Minibinder replacements against a Nostocales MazG domain protein

A glutamate on a helical face of the target stood out in this site: the starting binder surrounded it with tyrosine, phenylalanine and arginine side chains. The target was the NTP pyrophosphohydrolase MazG putative catalytic core domain-containing protein from Nostocales, and the binder was a 76-residue minibinder. All structures and binding effects here were computed, not measured.

Target sequence: MSPIEILREFNSCYQKIQAIAQDENWLLLIANKKIDPEAATHLGDVLHYLAEAMGCVEEIVEVKFNQESKS

Starting binder: SIPLSAAERAAVENIQKAISQLYDEQLKKLPGDKEKLAILFRKFREFRRLAREADGDNVDEILKKLDKIYNEVAAL

In silico complex, binder last:
Amino acid sequence: MSPIEILREFNSCYQKIQAIAQDENWLLLIANKKIDPEAATHLGDVLHYLAEAMGCVEEIVEVKFNQESKS
Amino acid sequence: SIPLSAAERAAVENIQKAISQLYDEQLKKLPGDKEKLAILFRKFREFRRLAREADGDNVDEILKKLDKIYNEVAAL
């Protein structure tokens, strides 16, 4: 996969995890204490670190553009 | 600090969803345009930071900034 394709795949994963975090049944599991409340924190951390990984790939793409412009 | 209300949380989540869909659309549209891709990436890093920082004290300001980013990215 190209860096752009990697970013699109990461964004697809990000959207799916966001959808789970906003899902009515997920929120009911937390609200009714059917799941450890740390699970909501863990899901937020997954989104955070996924966003960090996306930023790293974006920076690599930007560096390549700058190298191409100098040559 | 102060947690988001349910309405405030929903508003942030809705704009986050819209911005993520827009990111995918722009990644499909812009692969040959270095300058616009650089702008896209900078705006998305800013978006992700702002969305994480949202709380009950700053949510109105954050939502305005996110809406501005959406419109700027949509115009690319």
């Amino acid at each position: 996969m190209s860096p752009i394709e990697i970013l699109r795949e990461f964004n697809s994963c990000y959207q799916k995890i966001q959808a789970i975090a906003q899902d009515e049944n997920w929120l009911l599991l937390i609200a009714n204490k059917k799941i450890d409340p740390e699970a909501a924190t863990h899901l937020g951390d997954v989104l955070h670190y996924l966003a960090e990984a996306m930023g790293c790939v974006e920076e690599i793409v930007e560096v390549k553009f700058n190298q191409e412009s100098k040559s | 600090s102060i947690p988001l209300s349910a309405a405030e949380r929903a508003a942030v989540e809705n704009i986050q969803k819209a911005i993520s869909q827009l990111y995918d659309e722009q990644l499909k549209k812009l692969p040959g345009d270095k300058e616009k891709l650089a702008i896209l990436f900078r705006k998305f890093r800013e978006f992700r930071r702002l969305a994480r920082e949202a709380d009950g004290d700053n949510v109105d300001e954050i939502l305005k900034k996110l809406d501005k980013i959406y419109n700027e990215v949509a115009a690319l």

That glutamate was target E58. Each mutant was compared with the parent, meaning the best design up to that point, and replacements always refer to the binder.

The first mutant combined K17Q in helix 1 with R48A in helix 2. K17 had grazed target Q18, while R48 had lain against target A51 and M54 and formed a salt bridge with E58. The mutant ranked about the same, so the parent stayed. Both new residues made only glancing contacts, but binder F44 settled on target M54 and binder F47 on target Y14, which may have offset the lost salt bridge.

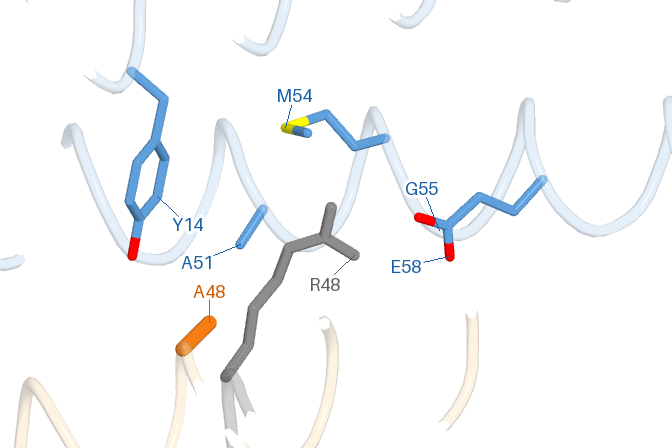
R48A is shown with the old side chain in gray, the new one in orange, and target Y14, A51, M54 and E58 in blue. Throughout, dashed lines are the polar contacts of just the one model drawn; the description keeps to bonds found in a majority of the models.

S20Q, L37I and R48W came next. S20 in helix 1 had made a backbone hydrogen bond to target N11 and touched Q15, L37 in helix 2 had rested on target I4 and F65, and R48 had paired with target E58. Predicted affinity fell sharply. No reliable pose emerged, and although crowding by the larger glutamine or tryptophan was plausible, no single replacement could be blamed.

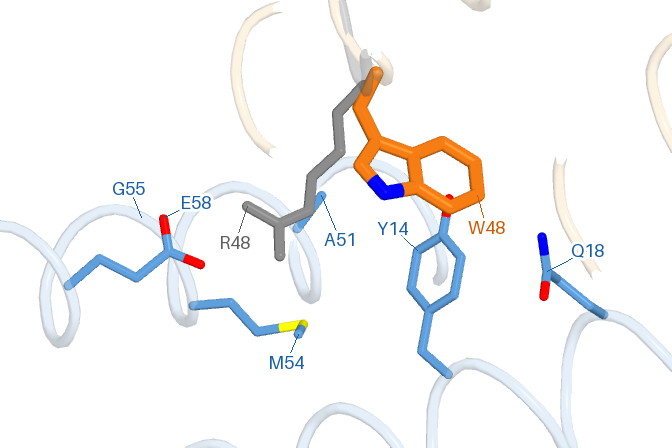
R48W is overlaid on the parent's pose near target Y14, A51, M54 and E58.

Another mutant carried S20A, R48H and R52N. S20 had sat by target N11 and Q15, R48 by target A51, M54 and E58, and R52 in helix 2 had packed against and hydrogen-bonded to the target's H48. This combination ranked better and became the parent. A20 kept the backbone bond and nestled against target Y14 and Q15, the binder's new H48 met target Y14 and A51, and N52 touched target H48 without the hydrogen bond. Binder F44 also reached target M54. Closer packing around Y14 may have outweighed the lost polar contacts, though the credit belonged to the set.

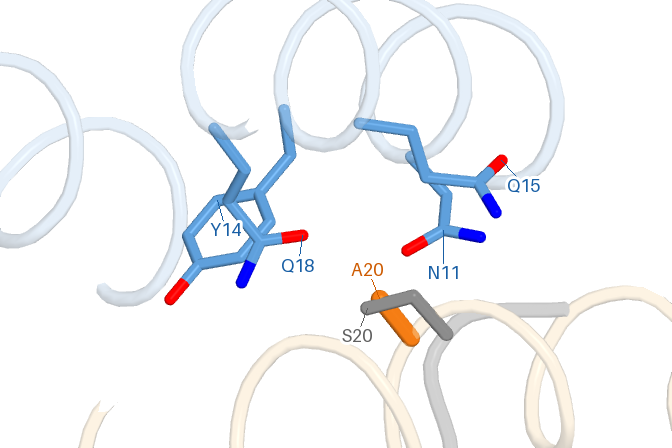
S20A is shown with target N11, Y14, Q15 and Q18.

K34T changed a helix 2 lysine that had lain along target F65 and formed a salt bridge with E68. The mutant was predicted to bind far worse and could not be placed with confidence. Threonine, short and uncharged, probably could supply neither lysine's long hydrocarbon stem nor its positive tip.

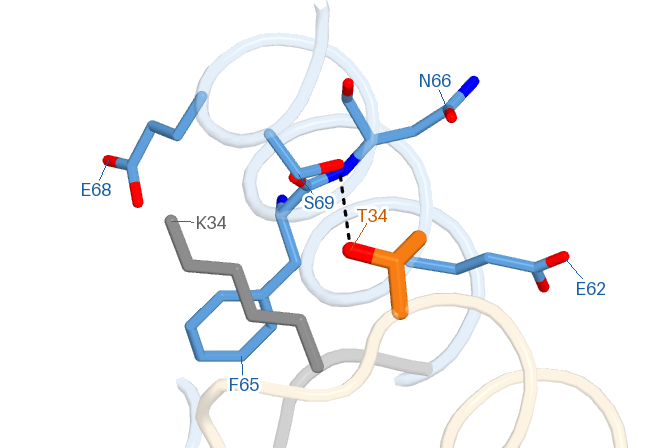
K34T is shown with target E62, F65, N66 and E68.

A38I enlarged a helix 2 alanine that had only brushed target E62 and F65. It ranked far worse than the parent. With no dependable model of the complex, the contacts offered no explanation.

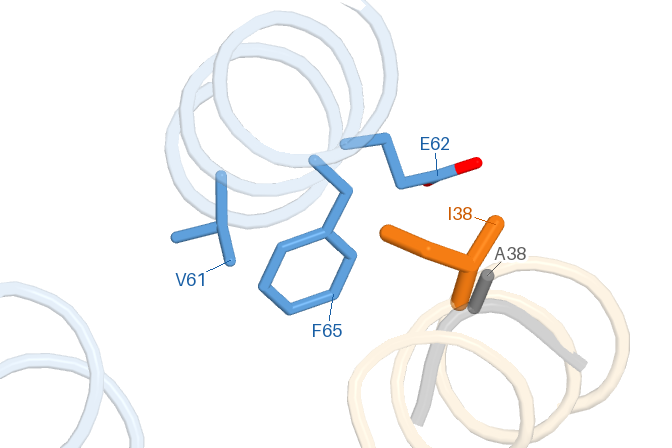
A38I is overlaid on the parent's pose beside target V61, E62 and F65.

K28W replaced a helix 1 lysine that had packed against target R8 despite their shared positive charge. The result was a much poorer predicted binder with no trustworthy pose. Any relief from charge repulsion was apparently outweighed, perhaps because the rigid indole did not fit where a flexible lysine had.

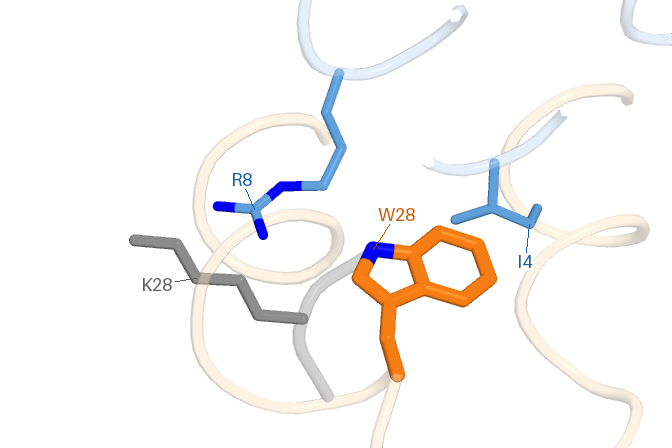
K28W is overlaid on the parent's pose with target I4 and R8.

F41Y added a hydroxyl to the helix 2 ring that had sat among target L7, E58, V61 and E62. Predicted affinity dropped steeply, and the binding geometry became uncertain. A likely reason was that this pocket, lined by nonpolar side chains and glutamate stems, offered the hydroxyl too little room or no suitable partner.

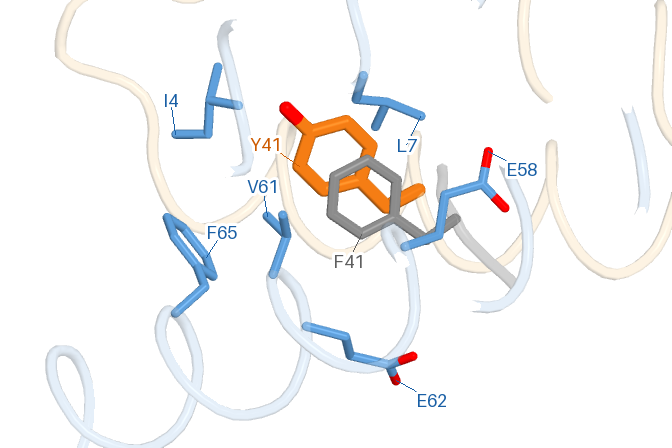
F41Y is shown among target L7, E58, V61 and E62.

Q21N and Y23Q were made together in helix 1. Q21 had skimmed target Q15, whereas Y23 had rested on target N11 and M54 and hydrogen-bonded to E58. The pair ranked far worse and gave no credible complex. Losing the tyrosine seemed the likelier cause, given its larger role, but the replacements were not separated.

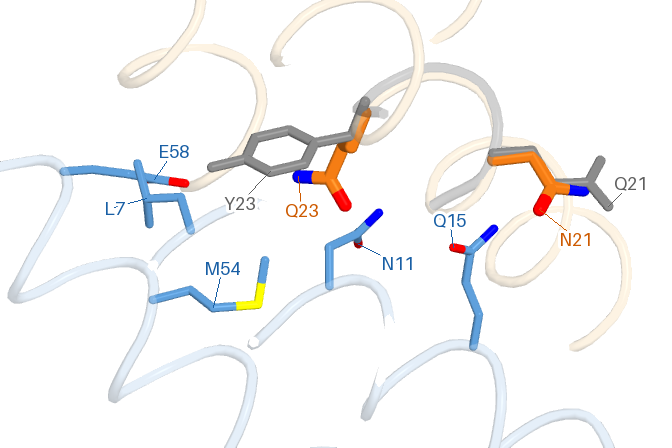
Y23Q and Q21N are overlaid on the parent's pose near target N11, Q15, M54 and E58.

Y23N with K34I altered both the tyrosine that had reached target E58 and the lysine that had spanned target F65 and E68. This mutant was predicted to bind much worse, and its position on the target was unresolved. Asparagine lacks tyrosine's reach and isoleucine cannot form a salt bridge, so either or both could have been responsible.

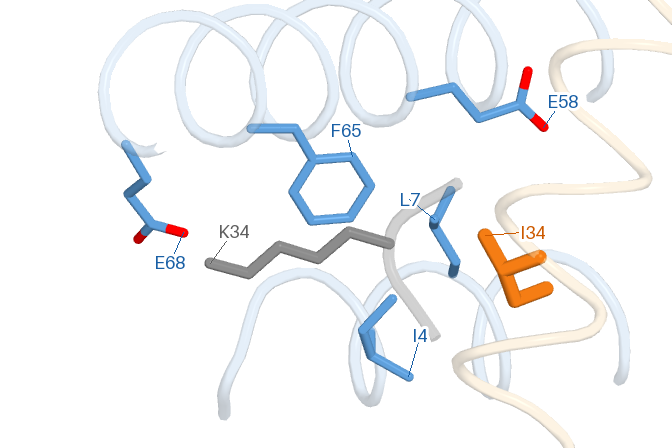
K34I is overlaid on the parent's pose near target F65 and E68.

A38I was then paired with N52R. In the parent, A38 had scarcely reached target E62 and F65, and N52 had leaned on target H48. Predicted affinity rose, and both replacements were carried forward. I38 now packed against target E62 and F65, while the restored R52 lay on target H48. Only position 52 distinguished this mutant from A38I alone, so arginine evidently mattered when isoleucine was present, although its contacts did not show why. N52R was never tried alone, which left the isoleucine's own contribution open.

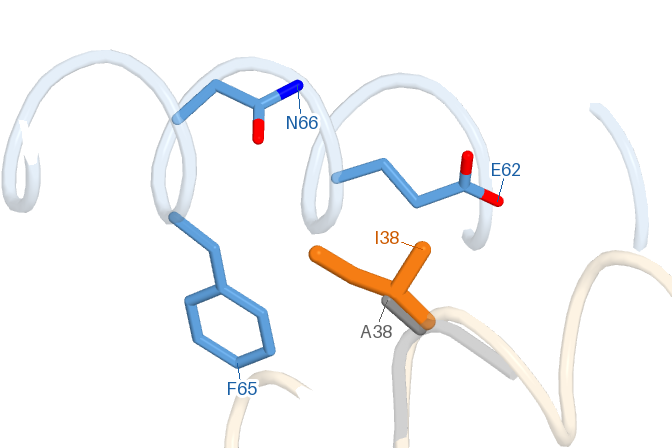
A38I is shown with target E62, F65 and N66.

H48R returned the starting arginine to a position where the binder's histidine had touched target Y14 and A51. The ranking was essentially unchanged, and the histidine stayed. R48 regained target A51, M54 and the E58 salt bridge, binder R45 touched target E59, and binder R52 paired with target E52, but binder F44 lost target M54. The two residues seemed to offer comparable trades between packing and charge pairing.

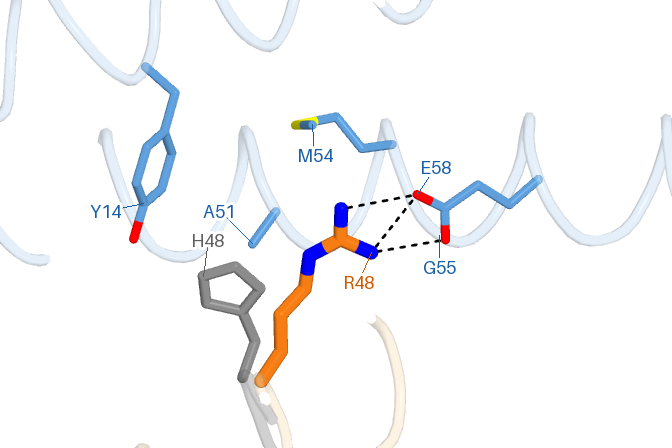
Binder H48R is shown with target Y14, A51, M54 and E58.

L27R put a charge on helix 1 where leucine had lain against target L7 and R8. It made a far poorer predicted binder, without a reliable pose. The probable costs were a lost hydrophobic contact and another positive charge beside target R8.

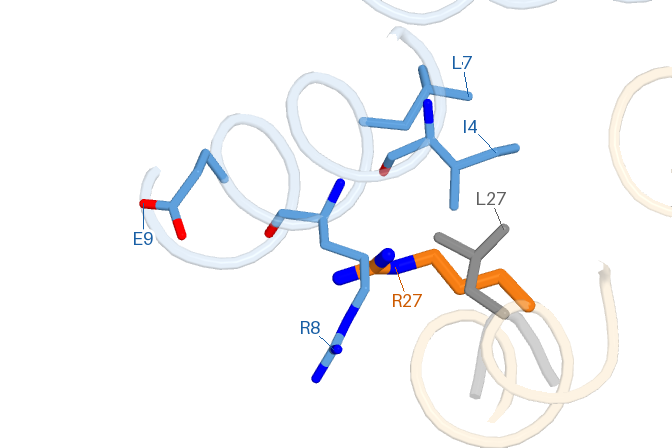
L27R is overlaid on the parent's pose near target I4, L7 and R8.

Q16T shortened a helix 1 glutamine that had lightly touched target Y14 and Q18. The mutant ranked worse. T16 retained only a faint contact with Q18. So small a change explained little, though threonine's shorter reach and weaker preference for helices may have contributed.

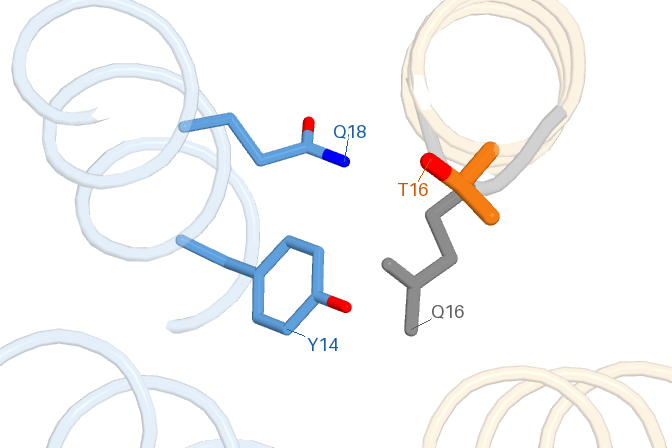
Q16T is shown with target Y14 and Q18.

Y23F and L27E removed the hydroxyl that had bonded to target E58 and the leucine that had covered target L7 and R8. Predicted affinity fell a long way, and no convincing complex was modelled. Glutamate might in principle have paired with R8, but both mutants with a charge at position 27 fared badly, consistent with a need for nonpolar packing there. The missing hydroxyl could also have been to blame.

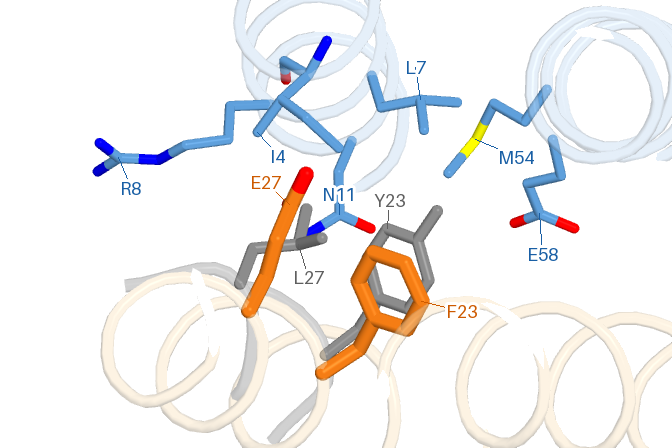
Y23F and L27E are overlaid on the parent's pose with target L7, R8, N11, M54 and E58.

P31E changed a proline in the loop between helices 1 and 2, which had made no lasting contact with the target. The mutant was predicted to bind better and became the parent. E31 made no lasting contact either, so direct interactions did not account for the gain. An effect on the loop's shape or the binder's charge was possible.

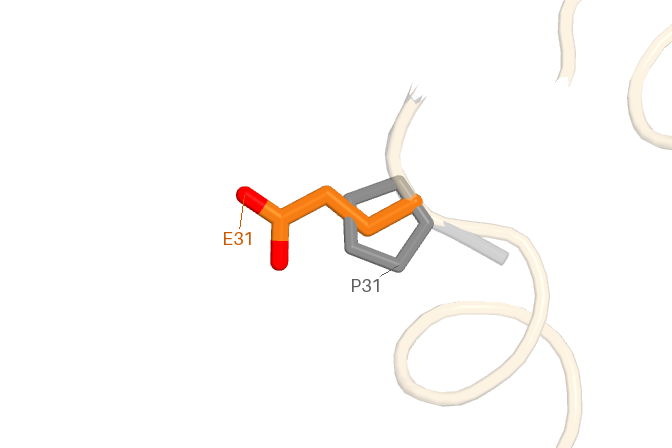
P31E is shown in the binder's loop, with no target residue near enough to draw.

D24A, K28Q and F41N were combined on that parent. D24 in helix 1 had formed a salt bridge with target R8, K28 had lain against the same arginine, and F41 had filled the space among target L7, E58, V61 and E62. The mutant ranked far worse and had no well-defined pose. Losing the buried ring and the salt bridge could each have hurt, but their shares were unknown.

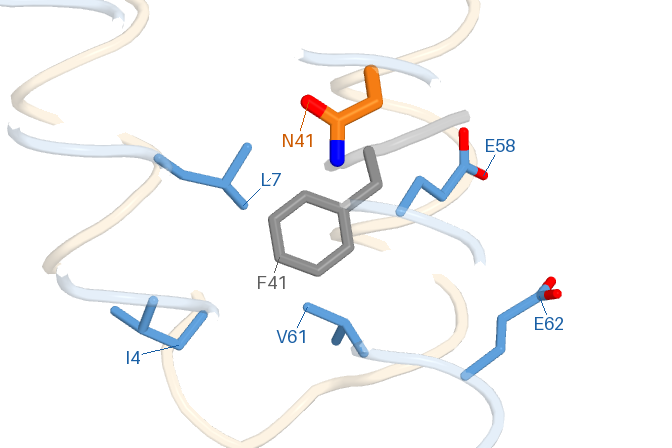
F41N is shown among target L7, E58, V61 and E62.

The best design overall was the P31E mutant, which differed from the start by S20A, P31E, A38I and R48H. It ranked far better than the starting binder, and its interface was predicted with confidence.

Final binder: SIPLSAAERAAVENIQKAIAQLYDEQLKKLEGDKEKLIILFRKFREFHRLAREADGDNVDEILKKLDKIYNEVAAL

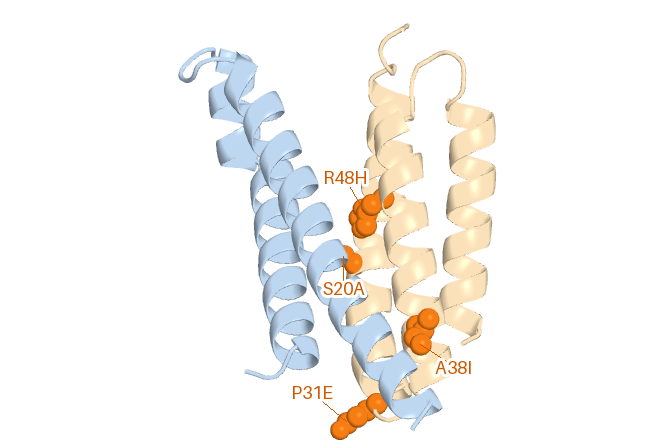
The whole final complex is shown with the target in pale blue, the binder in pale orange and the side chains that differ from the start as orange spheres.

Taken together, the predictions favored two helices presenting a nonpolar center flanked by complementary charges. On helix 1, that meant a small residue at 20 against target Y14 and Q15, tyrosine at 23 reaching target N11, M54 and E58, and leucine at 27 beside target R8, which binder D24 and K28 also contacted. Glutamine was preferred to threonine at 16, and in the final model it made a backbone hydrogen bond with target Q18.

On helix 2, the predictions favored phenylalanine at 41 in the pocket by target L7 and V61, and lysine at 34 across target F65 and E68. Binder L37 and I38 covered target F65, although I38 was favored only alongside arginine at 52, by target H48. Binder R42 and R45, never varied, paired with the acidic patch of target E58, E59 and E62, and binder F44 lay on target M54. Binder position 48 accepted histidine or arginine, and glutamate ranked above proline at loop position 31. The changes to avoid, judging partly from combined replacements, were polar groups at 41, charge at 27, tryptophan at 28, short branched residues at 34 and loss of the tyrosine at 23.